Biochemist: A glutamate sits on one strand of our target, the ClpX-type ZB domain-containing protein from Planctomycetota, and faces a nanobody.

The target is: MAPMQRNENGQVVISCDFCGTDWDQVRPMIEGHRGSVICLDCVKQAIADESAPPSQYSCTMCIRDQLPTKLKQWEPSPRPPAANPTAIICHDCLQQASQAFHRDNDVPWSKPQ

The starting nanobody is: QVQLVETGGGLVQPGGSLRLSCTASGFTFSTRRMTWYRQAPGKQRELVAVITSREGSTNYTDSVRGRFTISRDNTKNMVYLQMNSLKPEDTAVYYCNVLGIPSWGQGTQVTVSS

What surrounds that glutamate?

Structural biologist: It is Glu31, numbering each chain sequentially rather than by an antibody scheme. The nanobody's CDR1 and CDR2 meet it, while CDR3 lies near target Trp23 and Val26. All structures and binding outcomes here are computational predictions, not experimental measurements.

Biochemist: The first step is T58V in CDR2, where the threonine only grazes target Gln5.

Structural biologist: The calculation sees no real difference, so the starting design remains the baseline. Valine is just as peripheral, suggesting that the hydroxyl adds little.

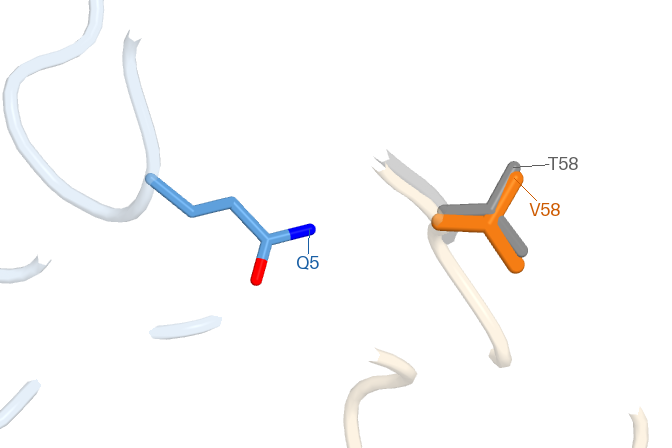
T58V beside target Gln5, with the old side chain in gray, the new one in orange and target residues in blue. These views use one predicted model apiece and draw its polar contacts as dashes; the text goes by what most predictions agree on, which may be fewer bonds.

Biochemist: What about R33M in CDR1? The arginine forms a salt bridge with target Glu31, hydrogen-bonds to Gln5 and the Gly35 backbone, and rests against Ile14.

Structural biologist: It gives a large predicted gain and becomes the baseline. Methionine keeps a backbone hydrogen bond to Glu31 and lies against Gln5, Glu31 and Gly35, while binder Leu99 reaches target Val37. The salt bridge and several bonds to Gln5 disappear, so this partly nonpolar spot may suit a flexible, neutral chain better than a charge.

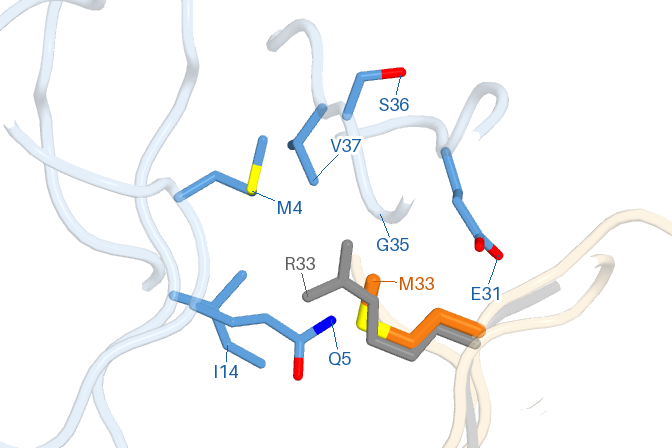
R33M among target Gln5, Ile14, Glu31 and Gly35.

Biochemist: S53H and G100V come together. Ser53 in CDR2 hydrogen-bonds to target Glu31 through both side chain and backbone, and Gly100 in CDR3 makes a backbone bond with target Met29.

Structural biologist: The pair ranks far lower. Histidine finds no stable contact, and valine only brushes target Met29, Ile30 and Asp104. Both positions lose their hydrogen bonds, so either replacement could be responsible.

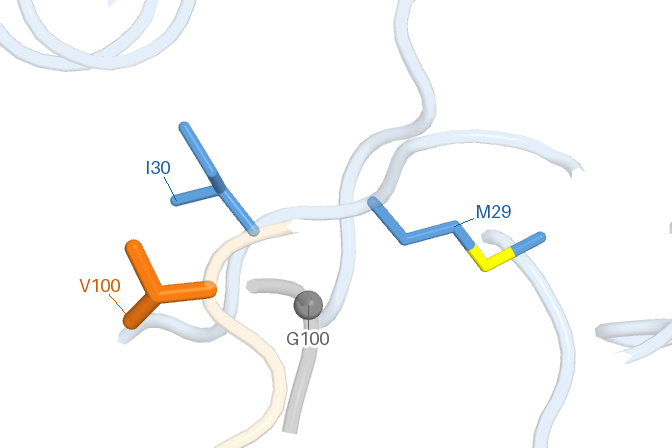
G100V near target Met29 and Ile30, with the old binder laid onto the new pose.

Biochemist: And E55Y? This CDR2 glutamate lies against target Arg34 and bonds to its backbone, but also sits near the like charge of Glu31.

Structural biologist: It is predicted to weaken binding greatly. Tyrosine still touches Arg34 but loses the hydrogen bond, and binder Arg54 comes away from target Gly32. Holding this loop in place probably matters more than relieving the repulsion.

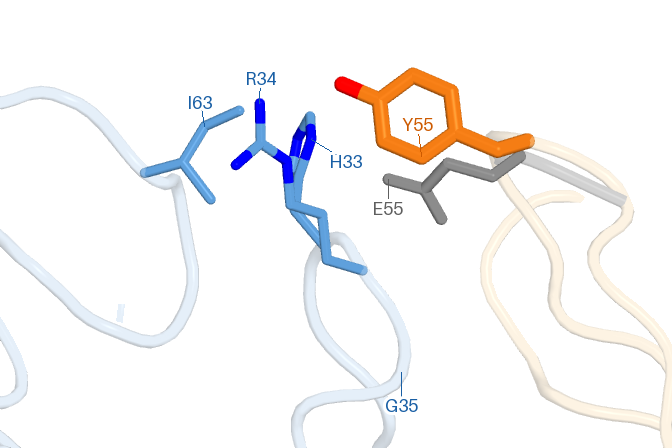
E55Y with target His33, Arg34 and Gly35.

Biochemist: Take R32V with T52L. Arg32 in CDR1 bonds to the backbone of target Met29, while Thr52 in CDR2 skims Gln5, Glu31 and Gly35.

Structural biologist: The calculation strongly disfavors them. Valine loses the Met29 bond and hardly reaches Glu31. Leucine settles against Gly35, which binder Met33 no longer touches. Either the missing bond or crowding could explain it.

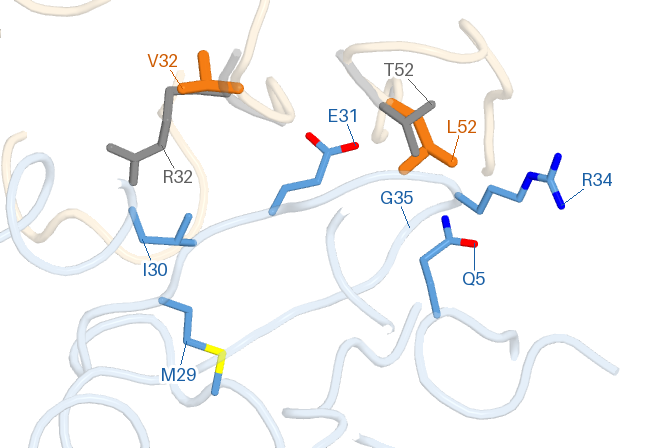
R32V and T52L near target Met29, Glu31 and Gly35.

Biochemist: What happens with T52D and L99G? Thr52 makes those same light contacts, and Leu99 in CDR3 nestles against target Ile14, Trp23 and Val37.

Structural biologist: There is a large predicted loss. The model cannot place this binder reliably, so there are no new contacts to interpret. Glycine removes a hydrophobic side chain and aspartate puts a charge near Glu31, but their effects cannot be separated.

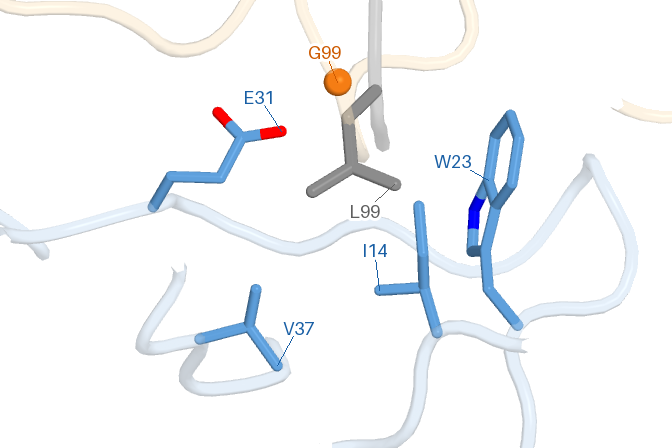
L99G with target Ile14, Trp23, Glu31 and Val37.

Biochemist: In CDR2, Asn59 now hydrogen-bonds to target Asn7 and touches Val12. How does N59L fare?

Structural biologist: It is predicted to improve binding, and joins Met33 in the baseline. Leucine contacts target Met1, Gln5, Arg6 and Val12, while binder Asp62 picks up a bond to Asn7. The likely benefit is broader nonpolar packing, with Asn7 still finding a polar partner.

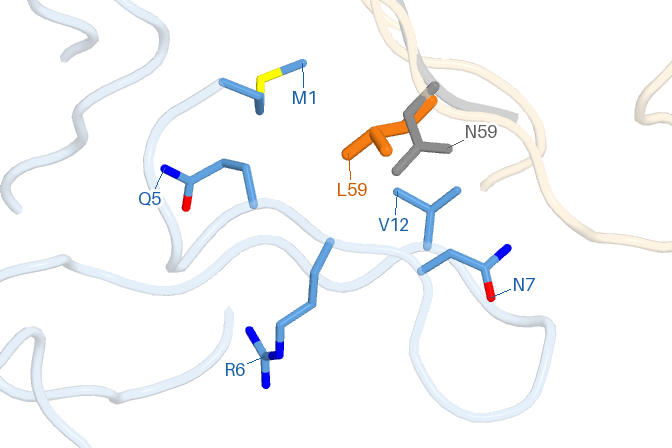
N59L among target Met1, Gln5, Arg6, Asn7 and Val12.

Biochemist: Does L99M change anything at the patch where leucine meets target Ile14, Trp23 and Val37?

Structural biologist: It ranks about level, so leucine stays. Methionine keeps those partners and also reaches Met29 and Glu31. Either aliphatic chain seems to cover the patch adequately, and extra contacts need not bring a gain.

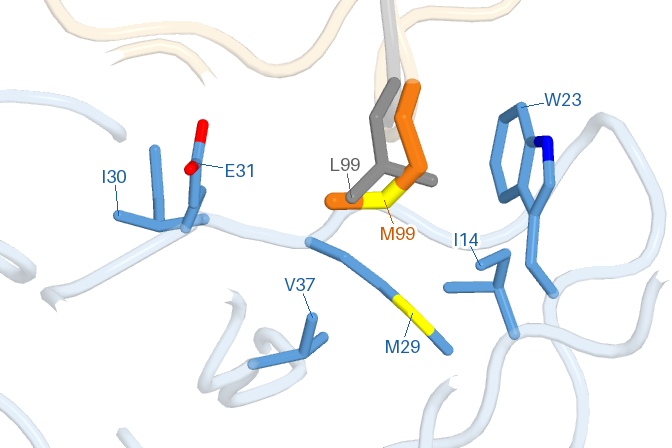
L99M with target Ile14, Trp23, Met29, Glu31 and Val37.

Biochemist: Then P102A in CDR3, where the proline sits loosely beside target Gln25 and Val26?

Structural biologist: Predicted binding is essentially unchanged, and the baseline keeps proline. Alanine rests against Val26, and binder Leu99 reaches target Met29. The proline ring appears dispensable here.

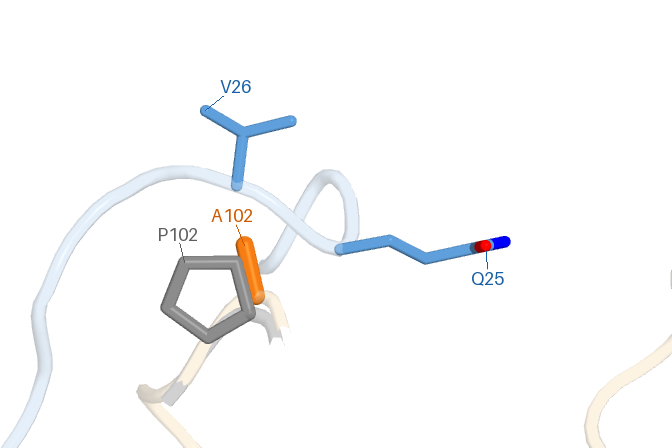
P102A beside target Gln25 and Val26.

Biochemist: S53L is a single replacement of the serine that bonds to target Glu31 through side chain and backbone.

Structural biologist: It is predicted to impair binding severely. Leucine keeps only the backbone bond, and neighboring Arg54 loses its hold on target Gly32. A small hydroxyl probably both satisfies the carboxylate and lets the loop sit close.

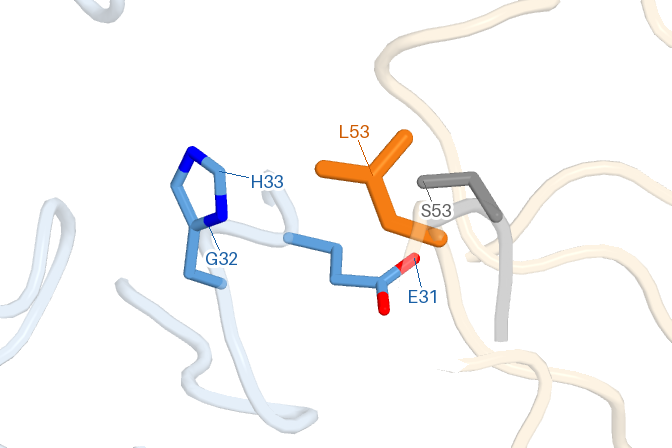
S53L next to target Glu31, Gly32 and His33.

Biochemist: What about L99F, putting a ring where leucine contacts target Ile14, Trp23 and Val37?

Structural biologist: That ranks lower. Phenylalanine retains those partners and adds Met29, but binder Met33 loses target Gly35 and binder Thr52 loses target Met1. Since methionine is tolerated at 99, the rigid bulk of the ring may be shifting its neighbors.

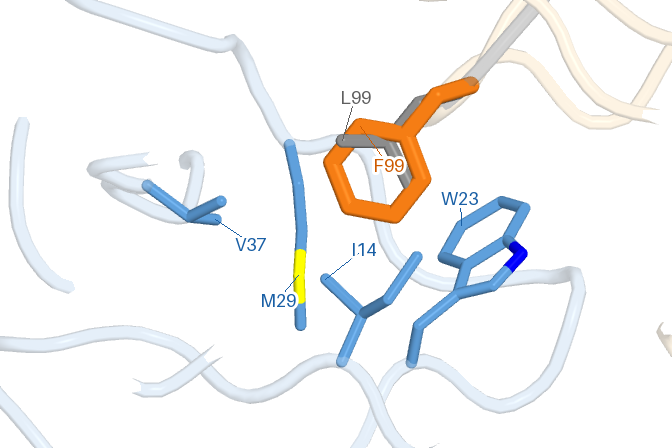
L99F against target Ile14, Trp23, Met29 and Val37.

Biochemist: S53F also brings in a ring, in place of the serine hydroxyl that meets target Glu31.

Structural biologist: The result is a large predicted loss. Phenylalanine lies against Glu31 and keeps the backbone bond, but the side-chain bond is gone and binder Arg54 again leaves target Gly32. As with leucine, bulk seems a poor substitute for the hydroxyl, even though binder Arg32 gains a salt bridge to target Asp104.

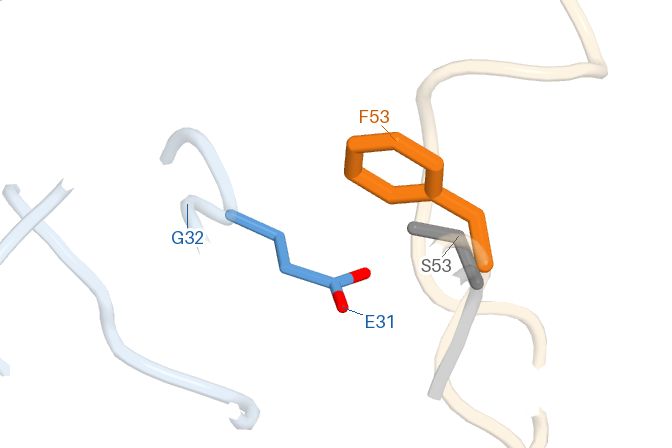
S53F beside target Glu31 and Gly32.

Biochemist: And R54Y? This CDR2 arginine bonds to the backbone of target Gly32 and lies across Gly32 and His33.

Structural biologist: The calculation has no clear preference, so arginine remains. Tyrosine gives up the hydrogen bond but covers Glu31, Gly32 and His33. Covering this surface may count for more than the charge does.

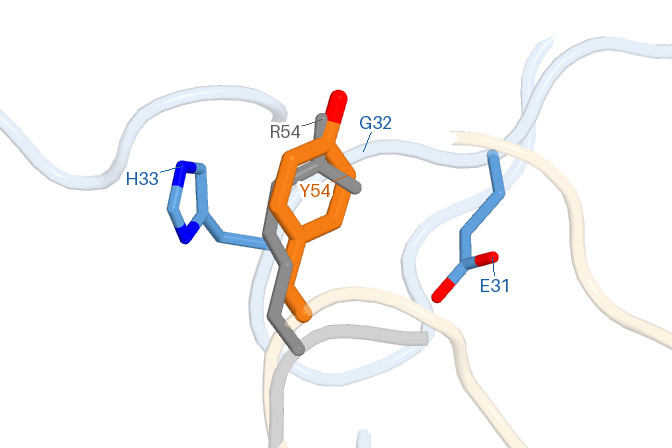
R54Y over target Glu31, Gly32 and His33.

Biochemist: Consider G100R with P102A, both in CDR3. In this baseline, Gly100 only skirts target Trp23, Arg27, Pro28 and Met29, and Pro102 grazes Gln25 and Val26.

Structural biologist: The pair is predicted to strengthen binding and becomes the baseline. Arginine forms salt bridges with target Asp104 and Asp106 and a backbone bond with Met29, which binder Arg32 no longer bonds to. Alanine makes a backbone bond with target Gln25, and framework Tyr37 also gains a hydrogen bond to that glutamine. Because P102A alone is neutral, arginine's pairing with the aspartates is the likelier cause, though the two replacements may cooperate.

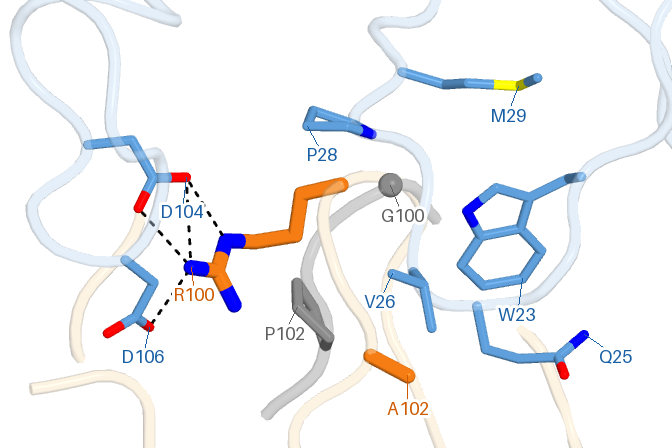
G100R and P102A with target Gln25, Met29, Asp104 and Asp106.

Biochemist: How about M33I? The methionine lies against target Glu31 and Gly35, with a backbone bond to Glu31.

Structural biologist: It is heavily disfavored by the calculation. Isoleucine keeps its Glu31 contacts but misses Gly35. Binder Leu99 also loses target Glu31, and framework Trp104 loses target Gln25. Being nonpolar is evidently not enough, and methionine's slender, unbranched shape probably fits better.

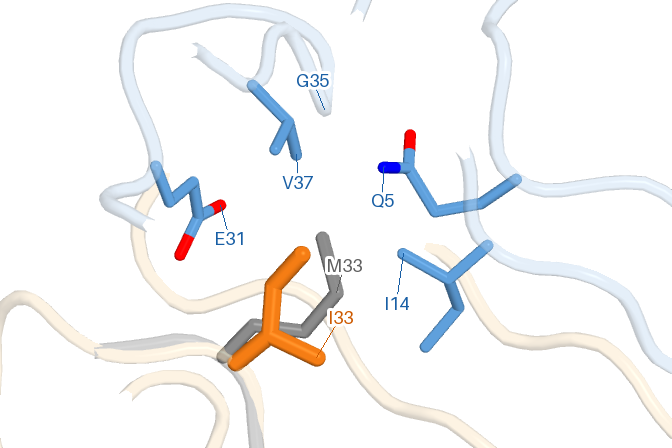
M33I near target Ile14, Glu31 and Gly35.

Biochemist: And R100T, replacing the arginine that pairs with target Asp104 and Asp106 and bonds to the Met29 backbone?

Structural biologist: That ranks much lower, so arginine stays. Threonine hydrogen-bonds to target Asp104 and, through its backbone, to Trp23, but both salt bridges and the Met29 bond vanish. A short, neutral side chain apparently cannot serve both aspartates.

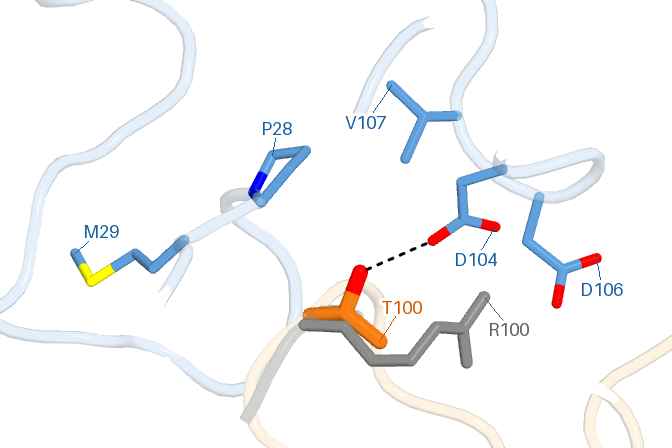
R100T near target Met29, Asp104 and Asp106.

Biochemist: Which design ranks highest overall?

Structural biologist: The one carrying R33M, N59L, G100R and P102A. It ranks far above the start, and its interface is predicted with confidence.

Its sequence is: QVQLVETGGGLVQPGGSLRLSCTASGFTFSTRMMTWYRQAPGKQRELVAVITSREGSTLYTDSVRGRFTISRDNTKNMVYLQMNSLKPEDTAVYYCNVLRIASWGQGTQVTVSS

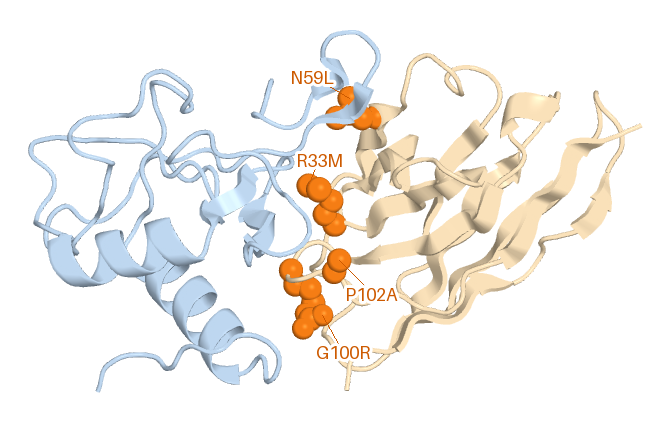
The whole final complex, with the target in pale blue, the binder in pale orange and side chains that differ from the start as orange spheres.

Biochemist: So what does this target want from a binder?

Structural biologist: Around target Glu31, the predictions favor a flexible, neutral methionine at binder position 33 and a small hydroxyl at 53. Glu55 is preferred to tyrosine against target Arg34, while either arginine or tyrosine at 54 can cover Gly32 and His33. They also favor leucine at 59 against target Val12, leucine or methionine at 99 against Trp23 and Val37, and a long, positive side chain at 100 for Asp104 and Asp106. Positions 58 and 102 tolerate the small replacements tried.

The things to avoid, by the same predictions, are arginine or a branched isoleucine at 33, bulky nonpolar residues at 53, aromatic rings at 55 or 99, and shortening Arg100 to threonine.